# Mutating an antibody Fv against a nuclear transport factor 2 family protein

The target was a nuclear transport factor 2 family protein from Pseudomonadaceae.

Target sequence: MDKQLPPPIAAFYSLSNGQEGLLLGQCFSADAVVVDERRSHVGLDEISAWLSEAQRLYRFRAEPLEFLDQGAQAIIPTKVTGTFPGSPIELRYVFHINGERIERLEIR

Starting Fv, numbered sequentially along each chain: VH: EVQLVESGGGLVQPKGSLKLSCAASGFTFSIYGMNWVRQAPGKGLEWVARISNKMLNYVTYYADSVKDRFTISRDDSQSMLYLQMNNLKTEDTAMYYCVRFRYDYWGQGTSVTVSS VL: DIQMTQSPASLSASVGETVTITCRASGNVKNFLAWFQQKQGKSPQLLVYNANSLEDGVPSRFSGSGSGTQYSLKINSLQPEDFGSYYCQHSKGEPRTFGGGTKLEIK

The predicted pose of the binder on its target:
């Protein structure tokens, strides 16, 4: 990775990979939305349950590969390795940031 | 199947104390925030307190009517939610419900009566 | 603190009718709004979350709508099992306040 990720996105990857000392509210805005597997998770309570369950089920690691867009969106191809069938897989993480927090994350 | 079973209710005098418990089963308790909601006889629902999950740092929140008298806590290893109630008042008389994070599952409640 | 004003407080209707219950918040709750049904002697049950998302297993005759400070629960073609009390609740911050309730009675 030749470019530094925006701080809330870097924190999200670290939190996703189990790094201690990070809080979800440091990554996402209070009204943020995550769309994963065509399901929406709205607000910090739902996002925290979604992320915690995914970590528990799949013990995944998420490795950002590139930072392709710096406009209104940050598009980050991500290598995801875990206990799910078809691991490892490359997924497309699309972030929208408002200020210093993630407002929306879509995982494609 | 998700189950929430409250216990520890009863009759108590004003200024007394009581500790409610809620045993959770059928889901991974540690990933969900939890709530206490109460309902006085013949009245509507009143939110009492909530405690977040580990990822949100176990932050607690209380209704003004119970702040500094009630303490919500949880034990993720035993899948237990607690409500310590101190300095009880007659207006705390209610059915107390254990409720999962976005209020999707409710226990059957435990009854608390505060009376002389 | 955001207060929830629910109306009407009581409502009489016949089976087959369509009814609407409203909830007004004293501040913008940004669709962090839920609706519950409580039958006499039972625990409340979630019907609608996030203003317009129907909880699994809830009949499609129930629907939620609204935004900002004004929200509604609509029940199409009332069935005998729909009579009981209904509550709205916001979860935009704390306290997570309930509306005063609406008692829906058979006419």
């Amino acid at each position: 990775m030749d470019k530094q990720l925006p701080p809330p996105i870097a924190a999200f990857y670290s939190l996703s990979n189990g790094q201690e000392g990070l809080l979800l509210g440091q990554c996402f805005s209070a009204d943020a939305v995550v769309v994963d597997e065509r399901r929406s998770h709205v607000g910090l309570d739902e996002i925290s349950a979604w992320l915690s369950e995914a970590q528990r089920l799949y013990r995944f690691r998420a490795e950002p590969l590139e930072f392709l867009d710096q406009g209104a969106q940050a598009i980050i191809p991500t290598k995801v390795t875990g206990t799910f069938p078809g691991s490892p897989i490359e997924l497309r993480y699309v972030f929208h940031i408002n200020g210093e927090r993630i407002e929306r994350l879509e995982i494609r | 199947e998700v189950q929430l079973v409250e216990s520890g209710g009863g009759l108590v005098q004003p200024k007394g104390s009581l500790k409610l418990s809620c045993a959770a089963s059928g889901f991974t308790f540690s990933i969900y925030g939890m709530n206490w909601v109460r309902q006085a006889p013949g009245k509507g629902l009143e939110w009492v307190a909530r405690i977040s999950n580990k990822m949100l740092n176990y932050v607690t929140y209380y209704a003004d009517s119970v702040k500094d008298r009630f303490t919500i806590s949880r034990d993720d290893s035993q899948s237990m939610l607690y409500l310590q109630m101190n300095n009880l008042k007659t207006e705390d008389t209610a059915m107390y419900y254990c409720v999962r994070f976005r209020y999707d599952y409710w226990g059957q409640g435990t009854s608390v009566t505060v009376s002389s | 603190d955001i207060q929830m004003t629910q109306s009407p407080a009581s409502l009489s209707a016949s089976v087959g009718e369509t009814v609407t219950i409203t909830c007004r918040a004293s501040g913008n709750v940004k669709n962090f709004l839920a609706w519950f049904q409580q039958k006499q002697g039972k625990s409340p049950q979630l019907l609608v979350y996030n203003a317009n998302s129907l909880e699994d297993g809830v009949p499609s005759r129930f629907s939620g709508s609204g935004s900002g400070t004004q929200y509604s629960l609509k029940i199409n073609s009332l069935q005998p099992e729909d009579f009981g009390s209904y509550y709205c609740q916001h979860s935009k911050g704390e306290p997570r306040t309930f509306g005063g309730g609406t008692k829906l009675e058979i006419k």

None of these antibodies was made or tested; all structures and binding effects were computed.

## 1. Light R96D

The light R96D mutant was predicted to bind far less strongly than the starting design. Light Arg96, in CDR-L3, had formed a salt bridge with target Asp45, and the mutant could not be placed reliably on the target. Aspartate would put a negative charge near another carboxylate, so an attraction probably turned into a repulsion. The starting sequence remained the working design.

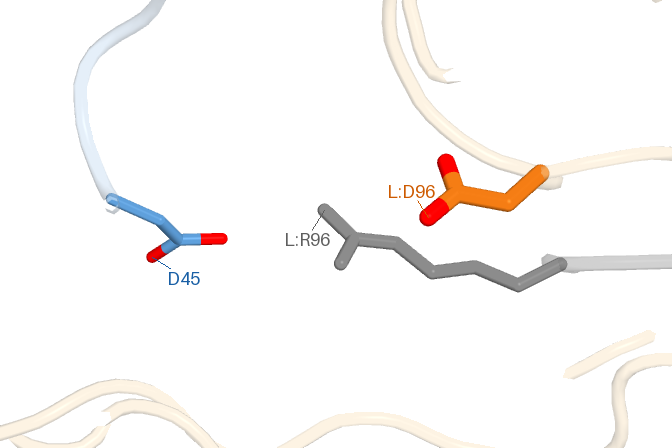
Light R96D beside target Asp45, with the old side chain in gray, the new one in orange and the target residue in blue. Here and below, any dashes link polar atoms that lie close in one sampled model; some don't hold up in repeat predictions, and the text doesn't count them.

## 2. Heavy F101E

Between the working design and the heavy F101E mutant, the better predicted binder was the working design, by a wide margin. Heavy Phe101, in CDR-H3, had rested against Asp45, Glu46 and Ala49 on a target helix. With glutamate there, no dependable binding arrangement emerged. A neutral ring can cover an acidic surface without being repelled, whereas glutamate likely gave up that packing and added a third acid to the neighborhood. Phenylalanine stayed.

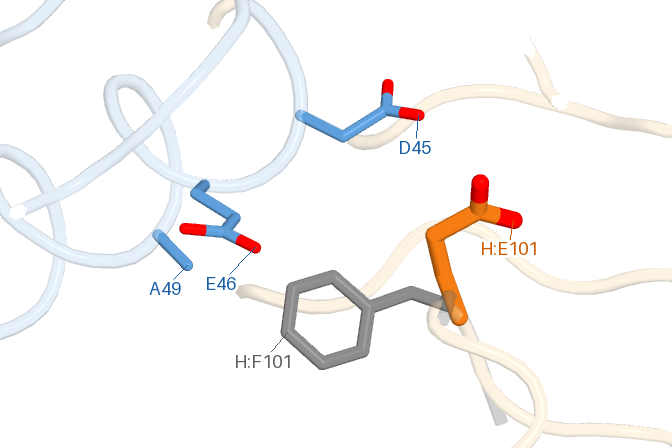
Heavy F101E with target Asp45, Glu46 and Ala49.

## 3. Heavy M55Y

With heavy M55Y, computed affinity fell sharply. Heavy Met55, in CDR-H2, had nestled against target Leu24, Ser48 and Leu51, a largely nonpolar patch. Methionine can bend to follow such a surface, while tyrosine brings a broad, rigid ring and a hydroxyl. A poor fit was a plausible cause, although the mutant's position on the target was too uncertain to show it. The mutation was dropped.

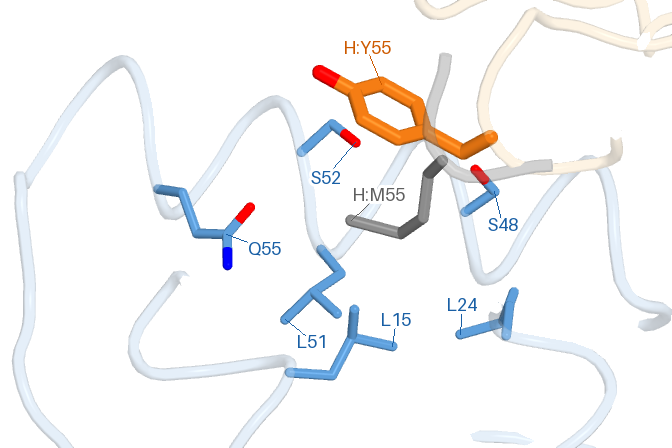
Heavy M55Y with target Leu15, Leu24, Ser48, Leu51, Ser52 and Gln55.

## 4. Heavy I31L

The heavy I31L mutation hurt predicted binding. Heavy Ile31, in CDR-H1, had lain against target Ser52 and Glu53, and leucine met the same residues, so the contacts did not explain the loss. Moving the branch point one carbon outward may have altered the local fit or the loop's preferred shape. Isoleucine was kept.

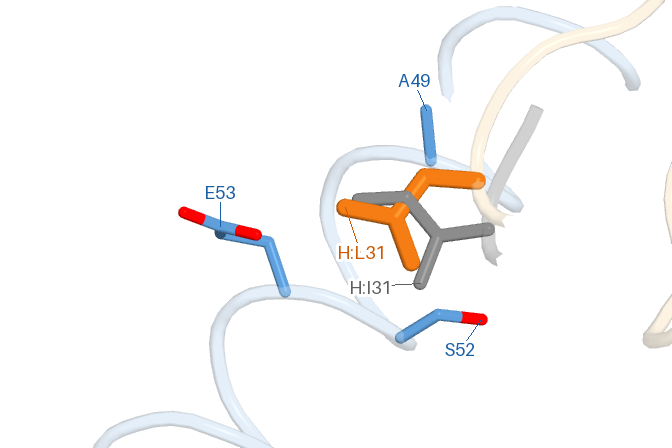
Heavy I31L with target Ala49, Ser52 and Glu53.

## 5. Heavy L56F

When heavy L56F was assessed, its modelled binding was much weaker than the working design's. Heavy Leu56, in CDR-H2, had fitted among target Leu24, Leu44 and Ser48, and the mutant yielded no trustworthy complex. Phenylalanine is also hydrophobic, which suggested that this site depended on the size and shape of leucine as well as its nonpolar character. The working design was left alone.

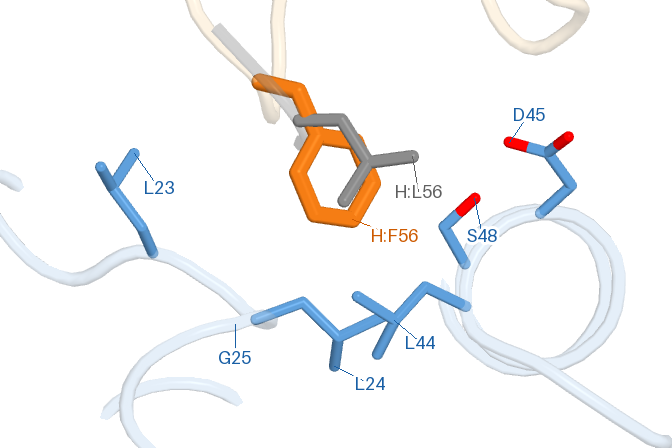
Heavy L56F laid onto the earlier design's pose, with target residues including Leu24, Leu44 and Ser48.

## 6. Light F32P

Of the working design and the light F32P mutant, neither was clearly the better predicted binder. Light Phe32, in CDR-L1, had covered target Asp31, Val42 and Gly43, while proline only grazed Val42. Either the ring contributed less than its contacts implied, or proline compensated in another way, perhaps by stiffening the loop. The mutation was not carried forward.

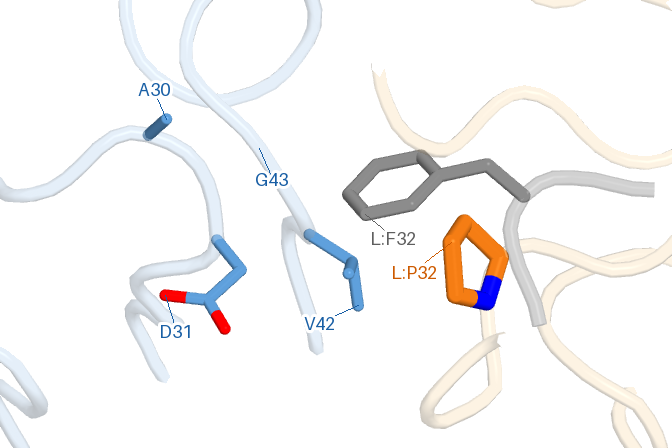
Light F32P with target Ala30, Asp31, Val42 and Gly43.

## 7. Heavy R50N

Once the antibody carried heavy R50N, its predicted affinity dropped steeply. Heavy Arg50, in CDR-H2, had made a salt bridge to target Asp45, the same carboxylate held by light Arg96. Asparagine is shorter and uncharged, and the mutant found no convincing position on the target. Together with light R96D, this suggested that target Asp45 needed a positive partner from both chains. Arginine was retained.

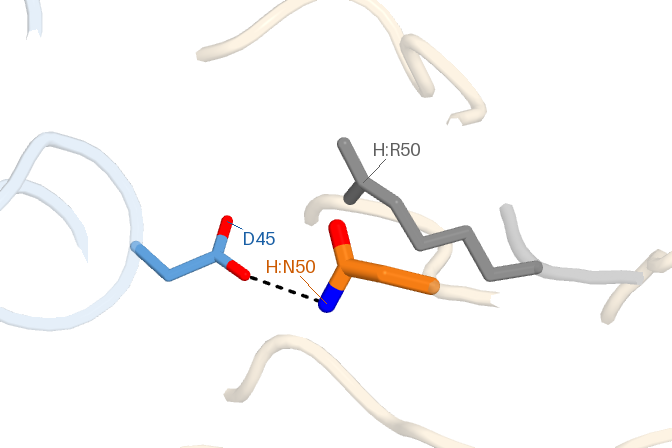
Heavy R50N with target Asp45.

## 8. Heavy L56K

The heavy L56K mutation badly damaged computed binding and was discarded. Where heavy Leu56 had sat against target Leu24, Leu44 and Ser48, lysine left the binding geometry unresolved. Pulling a charged amine out of water to sit beside leucines would probably be costly. With phenylalanine also disfavored, the site appeared to prefer a compact aliphatic side chain.

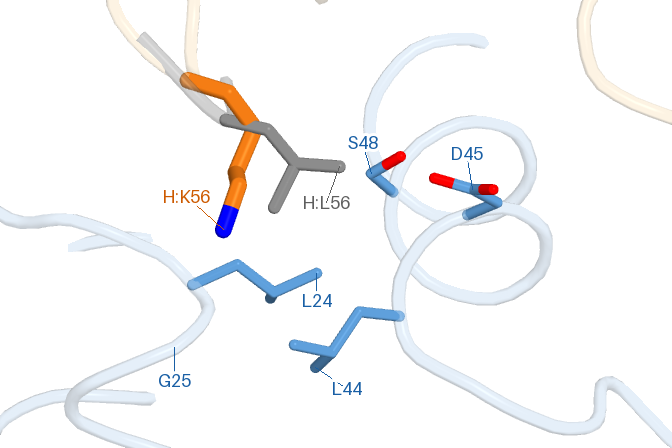
Heavy L56K laid onto the earlier design's pose, with target Leu24, Gly25, Leu44, Asp45 and Ser48.

## 9. Light K92R

The light K92R mutant was predicted to bind more strongly than the working design. Light Lys92, in CDR-L3, had only brushed target Asp31, whereas arginine formed a salt bridge with it, joining light Lys30 on that acid. Since the charge was unchanged, the gain likely came from geometry: arginine reaches slightly farther, and its flat guanidinium group pairs well with a carboxylate. This mutant became the working design.

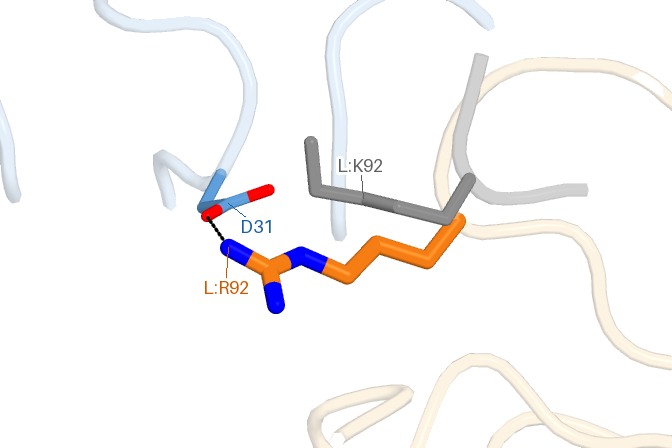
Light K92R with target Asp31.

## 10. Heavy S52T

Between heavy S52T and the updated working design, the prediction favored neither. Heavy Ser52, in CDR-H2, had no consistent contact with the target, and threonine made only a glancing one with target Asp45. Keeping the hydroxyl and adding a methyl group apparently changed too little to matter. Serine remained.

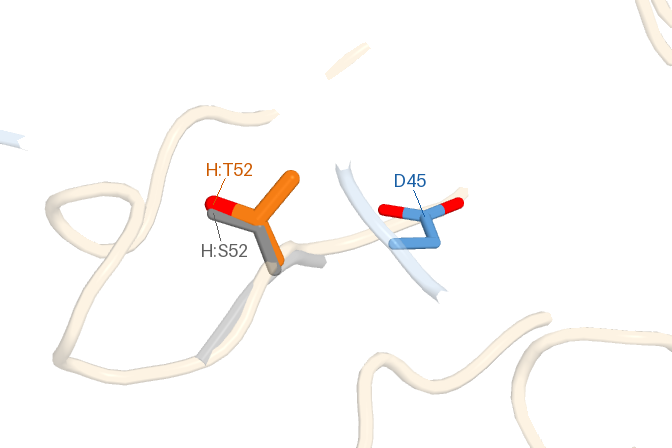
Heavy S52T with target Asp45.

## 11. Heavy N53S

With heavy N53S, expected affinity held roughly steady. Heavy Asn53, in CDR-H2, had hydrogen-bonded to target Ser48, and serine did so too. Both are small polar residues, and the preserved bond probably explained why they were interchangeable here. The working design kept asparagine.

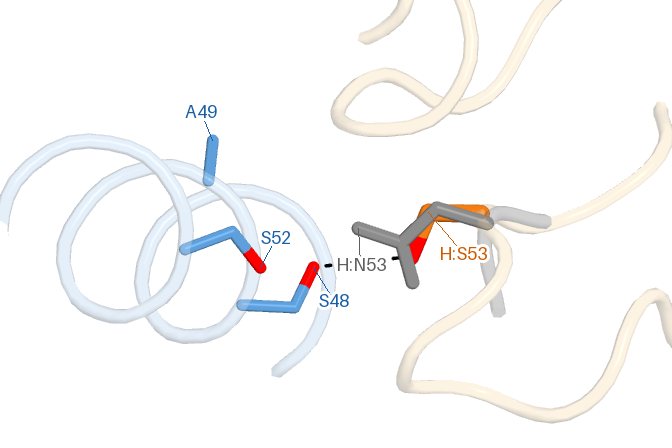
Heavy N53S with target Ser48, Ala49 and Ser52.

## 12. Heavy M55L

The heavy M55L mutation was about neutral for predicted binding. In the current working design, heavy Met55 contacted target Leu15, Leu24, Ser48 and Leu51, and its backbone hydrogen-bonded to the backbone of target Leu24. Leucine preserved that bond and most of the packing, trading side-chain contact with target Leu24 for Ser52. Unlike tyrosine, it seemed close enough to methionine in size and hydrophobicity to do the same job, but it was not adopted.

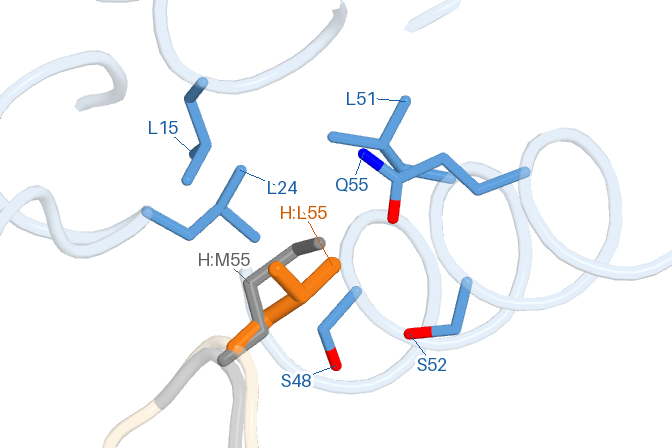
Heavy M55L with target Leu15, Leu24, Ser48, Leu51, Ser52 and Gln55.

## 13. Light N31L

On assessment, the light N31L mutant showed stronger computed binding than the working design. Neither asparagine nor leucine at this CDR-L1 position held a consistent contact with the target, so direct contacts did not account for the gain. An effect on the loop was conceivable, since its neighbors, light Lys30 and Phe32, both met the target. The mutation was carried forward alongside light K92R.

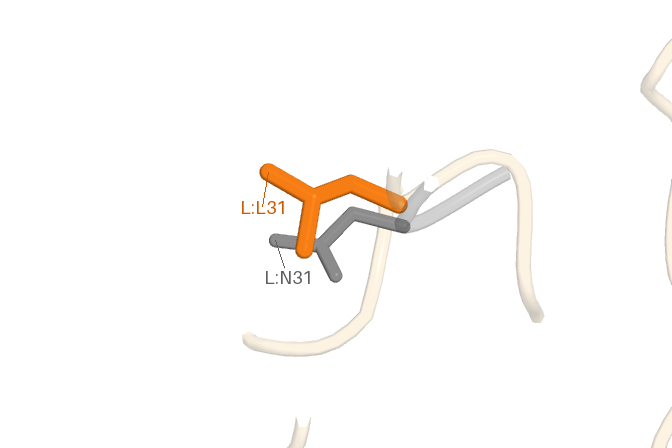
Light N31L, with no target residue close enough to be drawn.

## 14. Light A51V

Of the working design and the light A51V mutant, the better predicted binder was the mutant. Light Ala51, in CDR-L2, had no lasting contact with the target, and neither did valine, again leaving the result unexplained. The larger, branched side chain might have adjusted the position of adjacent light Asn50, which lay against target Val42. Light Val51 joined the working design.

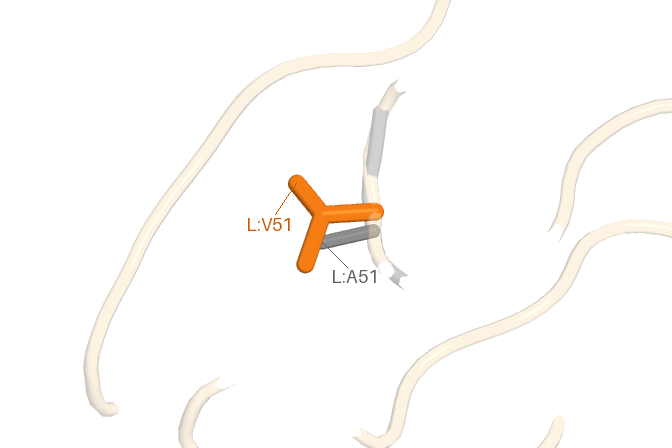
Light A51V, with no target residue near enough to appear.

## 15. Heavy R102P

With heavy R102P in place, modelled affinity fell a long way. Heavy Arg102, in CDR-H3, had leaned on target Glu46, while proline made no sustained contact. The effects also spread to other loops. Heavy Tyr32 lost target Ala49, heavy Met55 lost both target Leu15 and its backbone bond to target Leu24, and heavy Leu56 picked up contact with target Asp45. Proline restricts the backbone and lacks an amide hydrogen, so it may have reshaped CDR-H3 and shifted how the heavy chain sat. It was rejected.

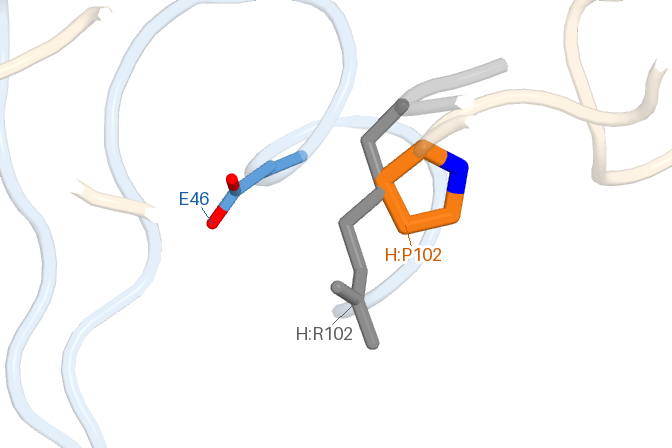
Heavy R102P with target Glu46.

## 16. Heavy R102K

The heavy R102K mutation made little difference to predicted binding. Lysine lay against target Glu46 just as arginine had. Set beside the proline result, this suggested that either long, positive residue suited this acidic spot, though it did not separate the role of charge from that of backbone freedom. Arginine stayed.

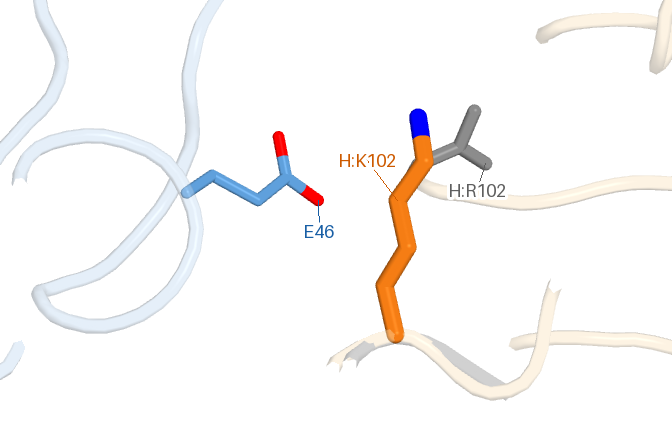
Heavy R102K with target Glu46.

## 17. Heavy M55T

The heavy M55T mutant was computed to bind far less strongly than the working design. Methionine's packing against target Leu15, Leu24, Ser48 and Leu51 gave way to faint contacts with target Leu23, Leu24, Ser48 and Ser52. The backbone bond to target Leu24 disappeared, and heavy Leu56 gained contact with target Asp45. Threonine was probably too short and polar to fill a patch that methionine and leucine could both cover. Methionine was retained.

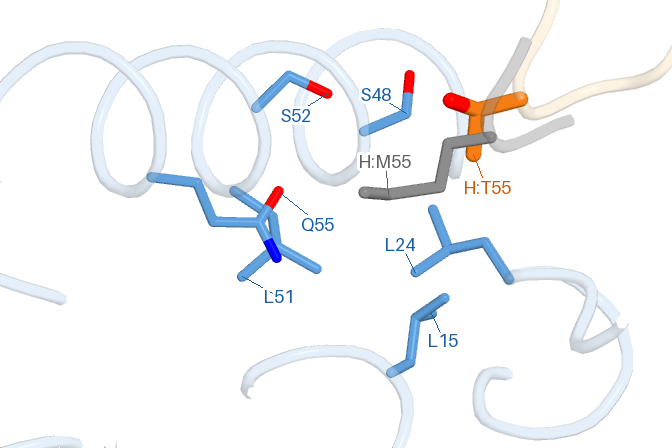
Heavy M55T with target Leu15, Leu24, Ser48, Leu51, Ser52 and Gln55.

## The final design and what this target wanted

The best design overall carried light K92R, N31L and A51V: VH: EVQLVESGGGLVQPKGSLKLSCAASGFTFSIYGMNWVRQAPGKGLEWVARISNKMLNYVTYYADSVKDRFTISRDDSQSMLYLQMNNLKTEDTAMYYCVRFRYDYWGQGTSVTVSS VL: DIQMTQSPASLSASVGETVTITCRASGNVKLFLAWFQQKQGKSPQLLVYNVNSLEDGVPSRFSGSGSGTQYSLKINSLQPEDFGSYYCQHSRGEPRTFGGGTKLEIK

It was predicted to bind far better than the starting design, and its interface was modelled with confidence. In this complex, light Leu31 did rest against target Val42, unlike when it was introduced, and light Asn50 hydrogen-bonded to target Glu46. Both contacts may have contributed, but neither was shown to cause the gains.

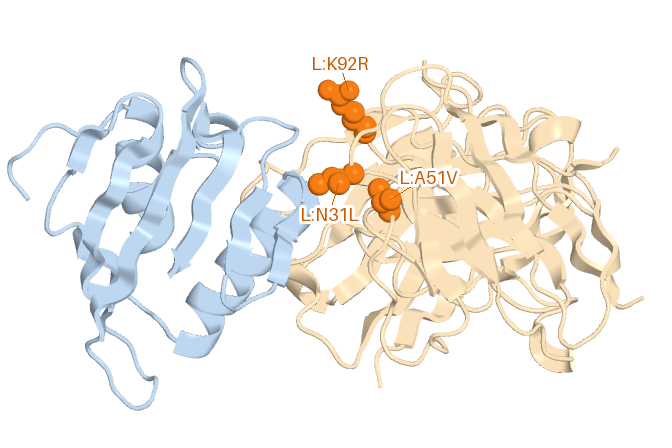
The whole final complex, with the target in pale blue, the antibody in pale orange and the side chains that differ from the start as orange spheres.

The predictions favored positive side chains facing the target's acids: heavy Arg50 and light Arg96 on target Asp45, arginine over lysine at light position 92 for target Asp31, and either of those at heavy position 102 beside target Glu46. They also favored the neutral ring of heavy Phe101 over an acid on that same helix.

On the patch around target Leu24, the preference was for medium-sized, nonaromatic hydrophobic residues, with methionine or leucine at heavy position 55 and leucine at heavy 56. Isoleucine was preferred to leucine at heavy 31, while asparagine or serine at heavy 53 could supply the hydrogen bond to target Ser48. At the periphery, light Leu31 and Val51 were favored for less certain reasons, and light 32 and heavy 52 tolerated the mutations tried.

The predictions argued against acids near target Asp45, removing either arginine paired with it, aromatic rings at heavy 55 or 56, threonine at heavy 55, lysine at heavy 56, and proline at heavy 102.